The nanobody covered a patch of Prp, a ribosomal processing cysteine protease from Bacillota, made up of exposed strands, helical residues beside them and a neighboring loop. All structures and binding effects described here were computed, and none was measured.

Target: MIEVIFKKNNKLIKFSSKGHANFNENGKDLICSAVSSIIIGGLNALQNKDSFVIKIKSGYVDVESLIDASEHDIIVFETIYIQLKTIEENYSKYLKVI

Starting nanobody: QVQLQESGGGLVQAGGSLRLSCAASGNIGSDDIMGWYRQAPGKEREFVAGIKISGSTLYADSVKGRFTISRDNAKNTVYLQMNSLKPEDTAVYYCAVILKIPGSPVGSERYWGQGTQVTVSS

The predicted pose of the binder on its target:
Amino acid sequence: MIEVIFKKNNKLIKFSSKGHANFNENGKDLICSAVSSIIIGGLNALQNKDSFVIKIKSGYVDVESLIDASEHDIIVFETIYIQLKTIEENYSKYLKVI
Amino acid sequence: QVQLQESGGGLVQAGGSLRLSCAASGNIGSDDIMGWYRQAPGKEREFVAGIKISGSTLYADSVKGRFTISRDNAKNTVYLQMNSLKPEDTAVYYCAVILKIPGSPVGSERYWGQGTQVTVSS
């Protein structure tokens, strides 16, 4: 199971993703691929990347704001969240979004 | 592989000033950030200020206008000038380096110093 936590305190962002979906064989997991594409693609769209500390490992992403996030970058995280919630609607055994 | 050594903490009365120093050993690149976090009793560690080799700076809102971060690139050392200190600035101050991971557009790693106590009495 992949567990995603998204918290916004005013303009400060905390975001994390941990685990594996185990929906398919390793290397062919459609849920892992979809979640990874949403998270990594979204993080690459951040404009003020210096405002965040981002740690990326296999099966693990952690994001913490250093300073207040811009309006653009808040929308990026909210879009990541909405897309992940959309996957969760039909795949809740493999993805949990809090 | 970055080692950090802080100095300059102490006890000061409200309205006073202190200057913190942090020397780094190891390679720090142009996109990396050196700076300071702080942790007050019972609170989470929070970002205070950071600076790049270019001189580009970041400040937490709570310290803007009172704290100034600067850097001596030849000595690989950063300084935090803390003016107009308040009792709520009392914390352990940690030097930190945020190293960008080569080949990653967004990935980074964070390294910490041992911390230095700053106490502001009323």

Numbering runs sequentially along each chain, without an antibody scheme. At the outset, the binder's CDR3 paired backbones with target Ile54 and lay against Leu43 and Val53, while framework Phe47 rested on target Leu66 and Ile67. Binder Lys52 and Lys100 formed salt bridges with target Asp50, Arg110 with Glu64, and Glu44 with Lys14. Each trial modified the template, meaning the best design so far.

## Trial 1: Positions 58 and 110

Owing to Leu58 to Val and Arg110 to Phe, the predicted complex weakened greatly. Leu58 in CDR2 had only grazed the target, whereas Arg110 in CDR3 had lain on target Val53 and paired with Glu64. Phenylalanine cannot supply that charge, a plausible cause, but the variant could not be placed reliably.

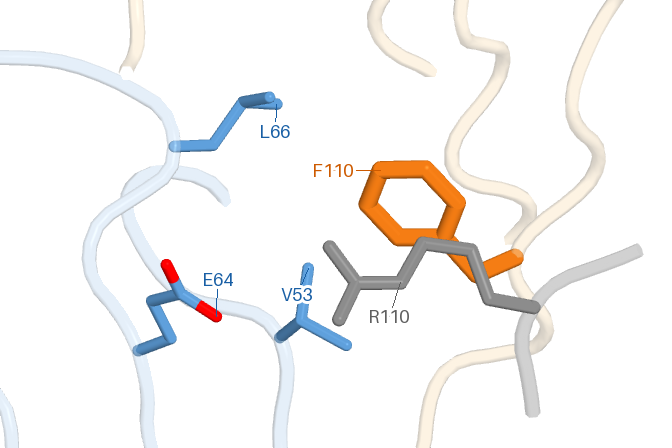
Arg110 to Phe near target Val53, Glu64 and Leu66, with the old side chain gray, the new one orange and target residues blue. Each close-up shows one of several predicted models, with close polar atoms joined by dashes; a bond that most other predictions lack is treated as absent in the text.

## Trial 2: Positions 54 and 108

In silico, Ser54 to Asp and Ser108 to Thr raised affinity. Binder residue 54, in CDR2, made no consistent contact either way, and Thr108 kept the serine's hydrogen bonds to the target Ile54 backbone. Threonine generally suits strands, though the contacts did not explain the gain. Both changes entered the template.

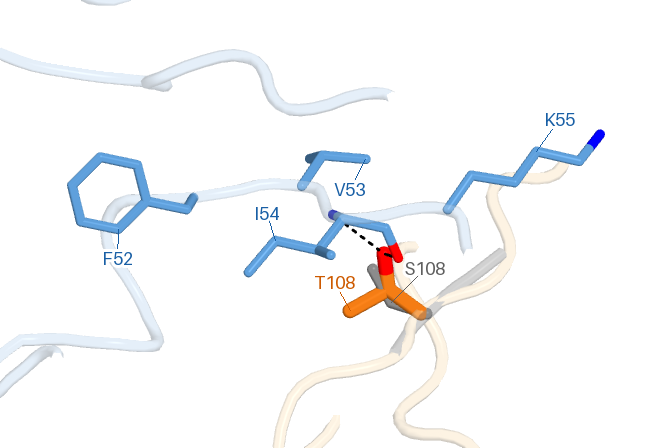
Ser108 to Thr beside target Val53, Ile54 and Lys55.

## Trial 3: Positions 108 and 109

Predicted affinity fell sharply with Thr108 to Ser and Glu109 to Arg. The bonds to target Ile54 survived, but Arg109 lost the glutamate's light contact with target Lys55. Reversing the charge near a lysine may have hurt, as may giving up the threonine.

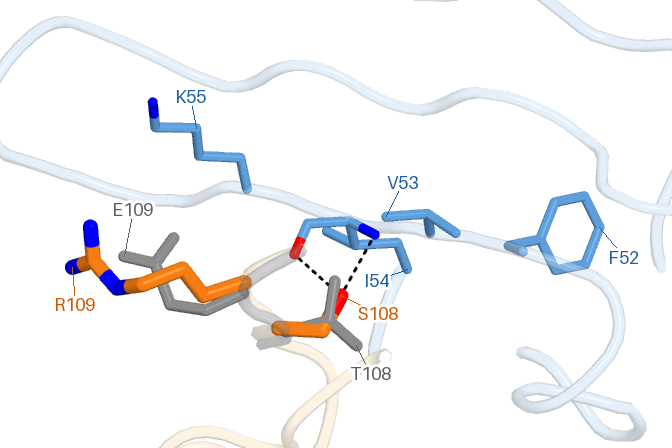
Thr108 to Ser and Glu109 to Arg near target Val53, Ile54 and Lys55.

## Trial 4: Position 107

Gly107 to Ala likely favored complex formation in the model. The CDR3 glycine had merely brushed target Ile54, while alanine settled against Ile56. Its methyl group probably added hydrophobic contact and may have restrained the loop. The change was carried forward.

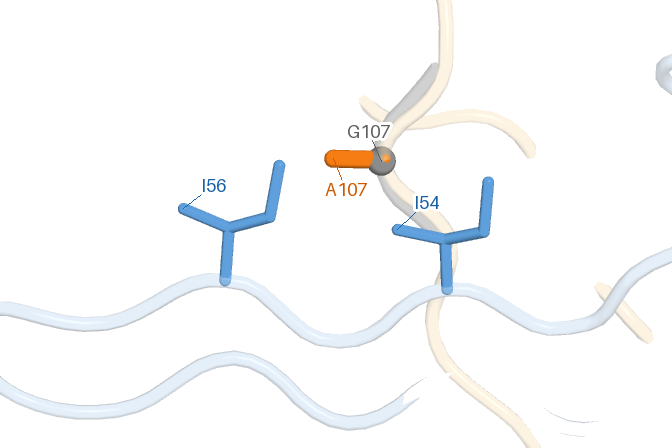
Gly107 to Ala beside target Ile54 and Ile56.

## Trial 5: Position 110

Per the model, Arg110 to Pro probably impaired recognition. Proline gave up target Val53 and Glu64 and only skimmed Lys55. Elsewhere, binder Val106 moved from target Leu43 and Lys49 to Lys55 and Ile56, and binder Ile33 left Asp50. The lost salt bridge and proline's constrained backbone could both have contributed.

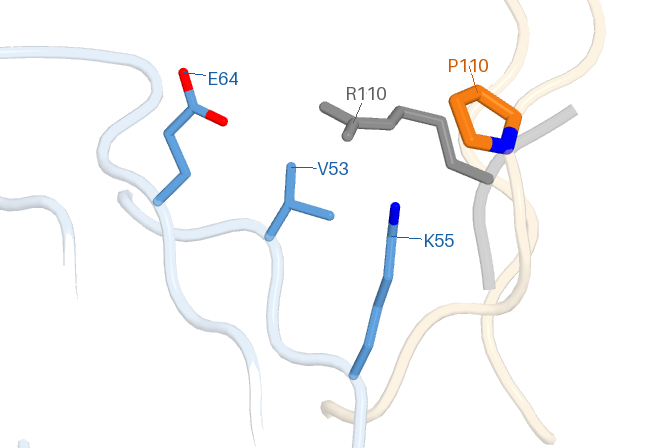
Arg110 to Pro near target Val53, Lys55 and Glu64.

## Trial 6: Position 105

With Pro105 to Ala, the predicted complex stayed about as stable as before. Either residue made only glancing contact with target Asn44 and Lys49, so the ring apparently contributed little in this CDR3 conformation. The template kept proline.

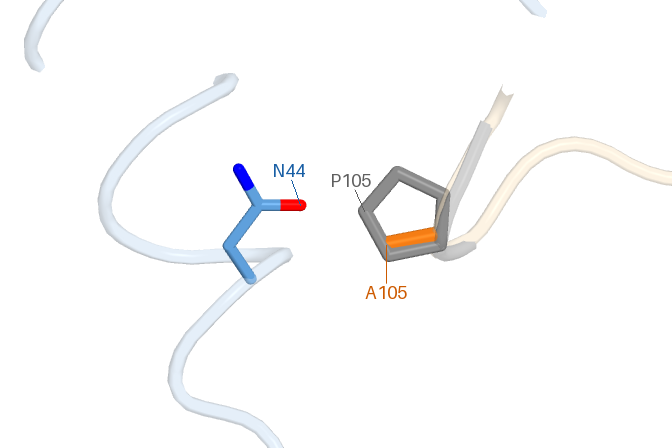
Pro105 to Ala near target Asn44.

## Trial 7: Positions 98 and 110

In silico, Ile98 to Arg and Arg110 to Lys lowered affinity markedly. Arg98 in CDR3 retained target Val53 and gained a salt bridge to Asp50 and hydrogen bonds to the Lys49 and Phe52 backbone, but lost Leu66. Lys110, although still positive, lost Glu64 and most of its Val53 contact. The new polar bonds apparently could not compensate.

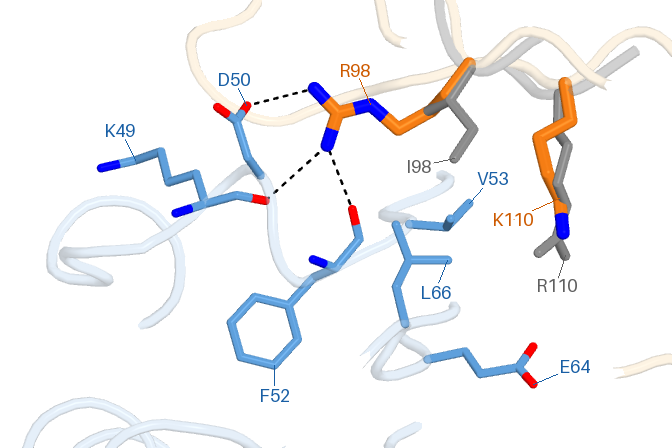
Ile98 to Arg and Arg110 to Lys among target Asp50, Val53, Glu64 and Leu66.

## Trial 8: Position 59

Predicted affinity for the Tyr59 to Val variant stayed about the same. Both side chains at this CDR2 position scarcely reached target Ile67, suggesting that the aromatic ring was dispensable. Tyrosine remained in the template.

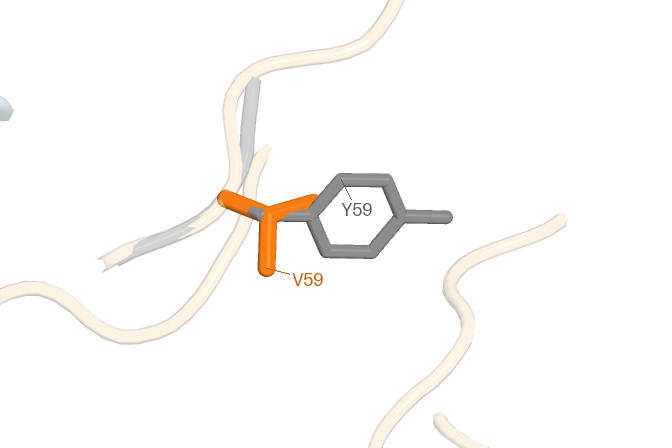
Tyr59 to Val, with no target residue close enough to draw.

## Trial 9: Positions 58 and 59

Leu58 to Arg with Tyr59 to Lys likely disfavored the modelled complex strongly. Leu58 by now rested on target Ile67; arginine kept that contact and added a salt bridge to Asp50, while Lys59 stayed peripheral. Binder Ile33, however, lost Asp50. Extra positive charge may have crowded an aspartate already served by binder lysines.

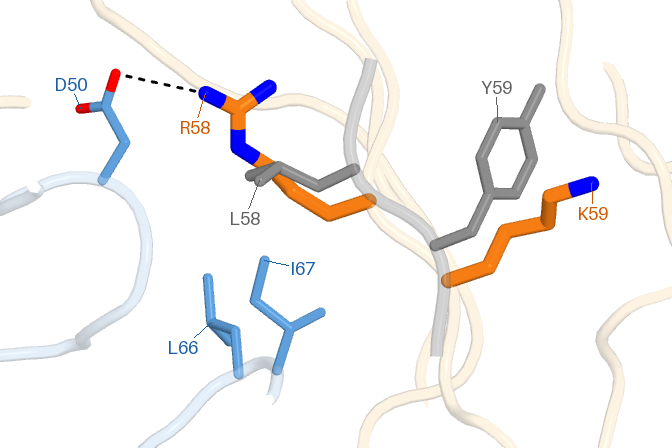
Leu58 to Arg and Tyr59 to Lys near target Asp50, Leu66 and Ile67.

## Trial 10: Position 59

Per the model, Tyr59 to Trp probably left recognition intact. The larger ring came no further into contact with target Ile67, as expected for a position on the rim. It was not adopted.

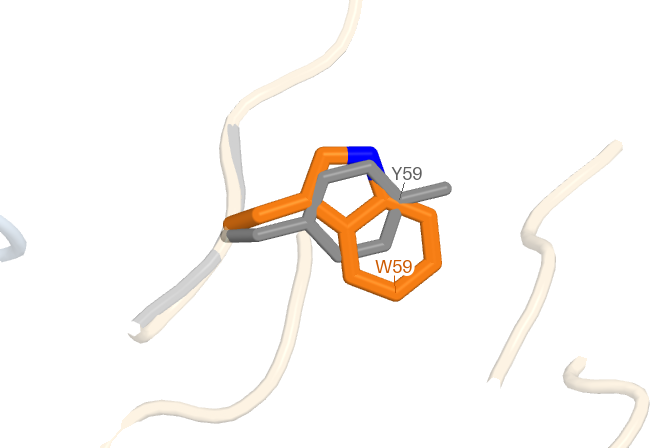
Tyr59 to Trp, with no target residue near enough to be shown.

## Trial 11: Positions 106 and 108

Owing to Val106 to Tyr and Thr108 to Val, the predicted complex became much weaker. Tyr106 kept target Leu43 and Ile54, exchanged Lys49 for Ile56 and hydrogen-bonded to Asn44. Val108, lacking a hydroxyl, lost even the backbone pairing with Ile54, and binder Ala107 and Ile33 lost their contacts too. Either change could have pulled CDR3 off the strand.

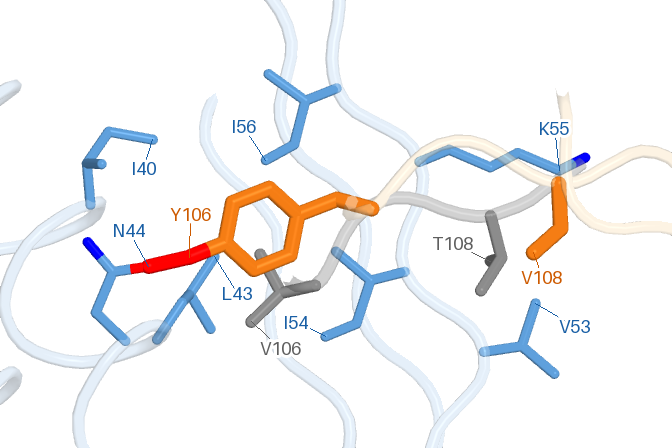
Val106 to Tyr and Thr108 to Val near target Leu43, Asn44, Ile54 and Ile56.

## Trial 12: Positions 106 and 108

In silico, Val106 to Ile and Thr108 to Gln reduced affinity. Gln108 preserved the hydrogen bonds to target Ile54, while Ile106 traded that residue for Asn44 and Ile56. Farther away, binder Phe47 lost target Ile67 and Ile33 lost Asp50, so the larger side chains may have shifted the whole nanobody.

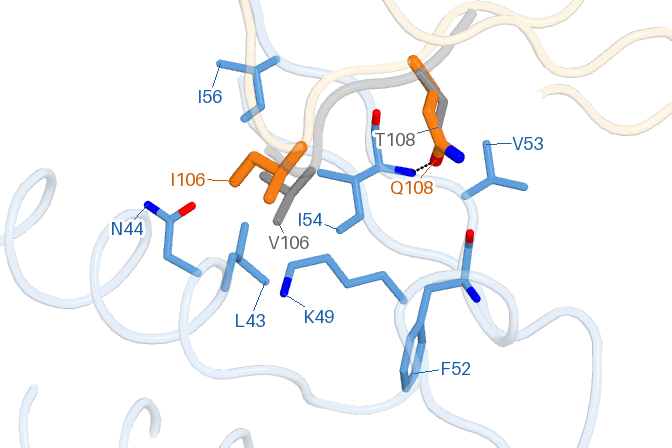
Val106 to Ile and Thr108 to Gln near target Leu43, Asn44, Ile54 and Ile56.

## Trial 13: Positions 58 and 59

Predicted affinity went down with Leu58 to Lys and Tyr59 to Trp. Lys58 lay against target Ile67 and Asp50 without forming a salt bridge, and binder Ile33 again lost Asp50. Because Trp59 alone had been neutral, the lysine was the likelier cause, echoing the variant with arginine here.

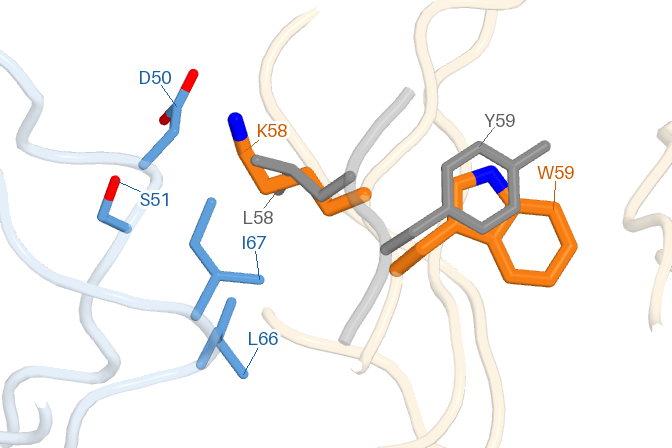
Leu58 to Lys and Tyr59 to Trp near target Asp50 and Ile67.

## Trial 14: Positions 33 and 105

Ile33 to Arg with Pro105 to Gln likely left the modelled complex about as favorable. In CDR1, Arg33 replaced simple contact with target Asp50 by a salt bridge, and binder Leu58 gained target Ser51. Gln105 remained marginal. Further charge pairing at Asp50 seemed to buy little, and neither change was kept.

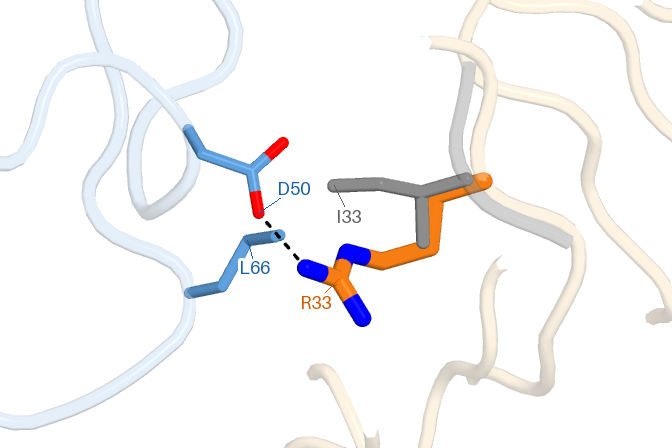
Ile33 to Arg near target Asp50 and Leu66.

## Trial 15: Positions 100 and 110

Per the model, Lys100 to Glu and Arg110 to Trp probably impaired recognition severely. The original CDR3 residues had paired with target Asp50 and Glu64. Glutamate would be expected to repel the former, and tryptophan cannot form a salt bridge with the latter, but no dependable bound structure emerged to check this.

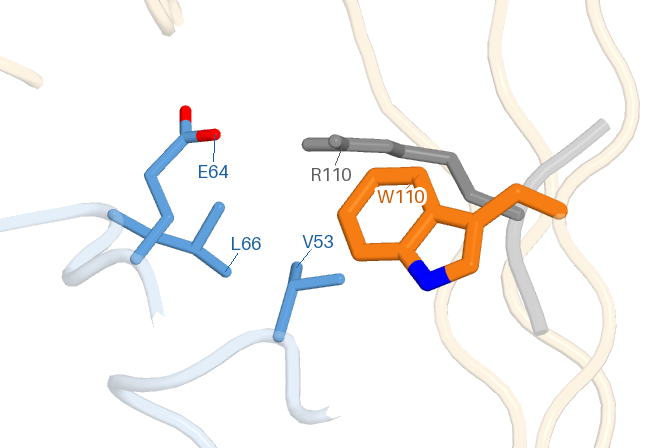
Arg110 to Trp, laid onto the template's pose, near target Val53, Glu64 and Leu66.

## Trial 16: Positions 31 and 105

With Asp31 to Asn and Pro105 to Arg, the predicted complex held much as before. Residue 31 in CDR1 only grazed target Asp50 with or without its charge. Arg105 made fuller contact with target Asn44, to no evident benefit, and the template was unchanged.

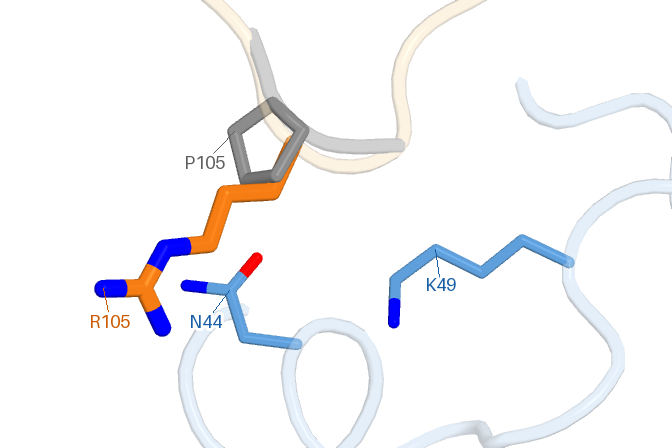
Pro105 to Arg near target Asn44 and Lys49.

## Trial 17: Positions 59 and 106

In silico, Tyr59 to Thr and Val106 to Asp increased affinity. Thr59 stayed peripheral. Asp106 gave up target Leu43 and Lys49 and only brushed Ile54, and binder Ala107 left Ile56. In exchange, binder Pro105 settled onto target Ile40 and Leu43, and Ser104 hydrogen-bonded to Asn44. Aspartate may have reshaped the loop by favoring solvent, though it was never tested alone. Both changes were adopted.

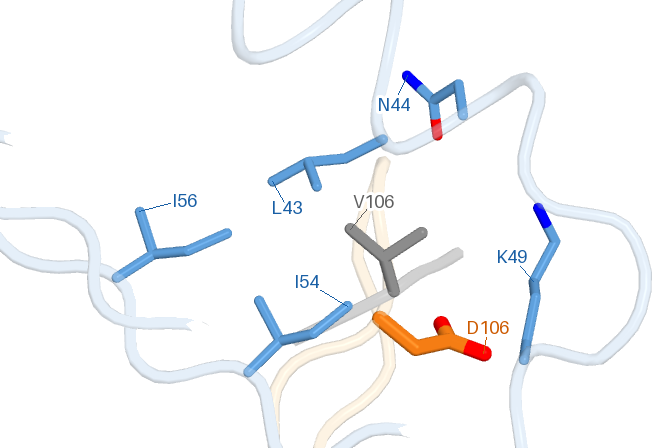
Val106 to Asp near target Leu43, Lys49 and Ile54.

## Trial 18: Positions 98 and 105

Predicted affinity dropped steeply with Ile98 to Leu and Pro105 to Ala. Leu98 kept target Leu66 but lost Val53. Ala105 relinquished most of proline's contact with target Ile40, Leu43, Asn44 and Ile56. Binder Lys100 lost its salt bridge and Ser104 and Thr108 each lost hydrogen bonding, although Asp106 gained target Lys49. Proline, once dispensable, may have become an anchor, but the leucine could share the blame.

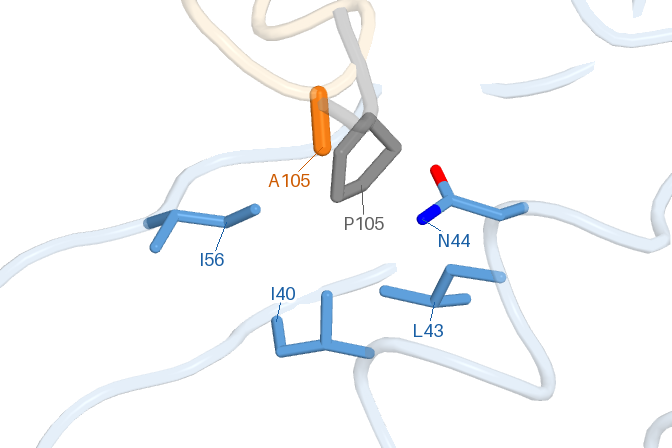
Pro105 to Ala near target Ile40, Leu43, Asn44 and Ile56.

## The resulting design

The best design came from trial 17 and carried Asp54, Thr59, Asp106, Ala107 and Thr108. It was predicted to bind far better than the starting nanobody, with a confidently modelled interface.

Final nanobody: QVQLQESGGGLVQAGGSLRLSCAASGNIGSDDIMGWYRQAPGKEREFVAGIKIDGSTLTADSVKGRFTISRDNAKNTVYLQMNSLKPEDTAVYYCAVILKIPGSPDATERYWGQGTQVTVSS

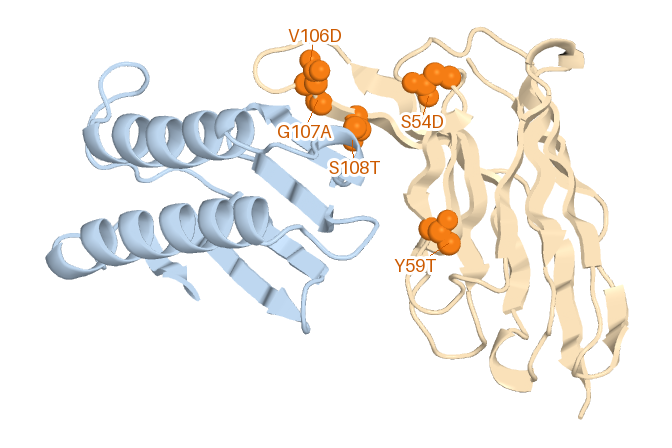
The whole final complex, with the target pale blue, the binder pale orange and side chains that differ from the start as orange spheres.

The predictions favored a CDR3 that paired with the backbone of target Ile54, with threonine at binder position 108 and alanine over glycine at 107. They favored hydrophobic side chains on the surrounding nonpolar surface: Ile98 across target Val53 and Leu66, Phe47 and Leu58 on the Leu66–Ile67 loop and, in the final conformation, Pro105 against Ile40, Leu43 and Ile56, with Ser104 bonding to Asn44. Target Glu64 was best met by binder Arg110, and Asp50 by Lys52 and Lys100.

Every variant replacing Arg110 fared worse, as did those with positive residues at 58 or 109 or larger side chains at 106, though most carried a second change. Position 59 tolerated varied uncharged residues. Extra salt bridges to target Asp50 brought no predicted gain, so the models favored preserving strand pairing and hydrophobic fit over adding charge.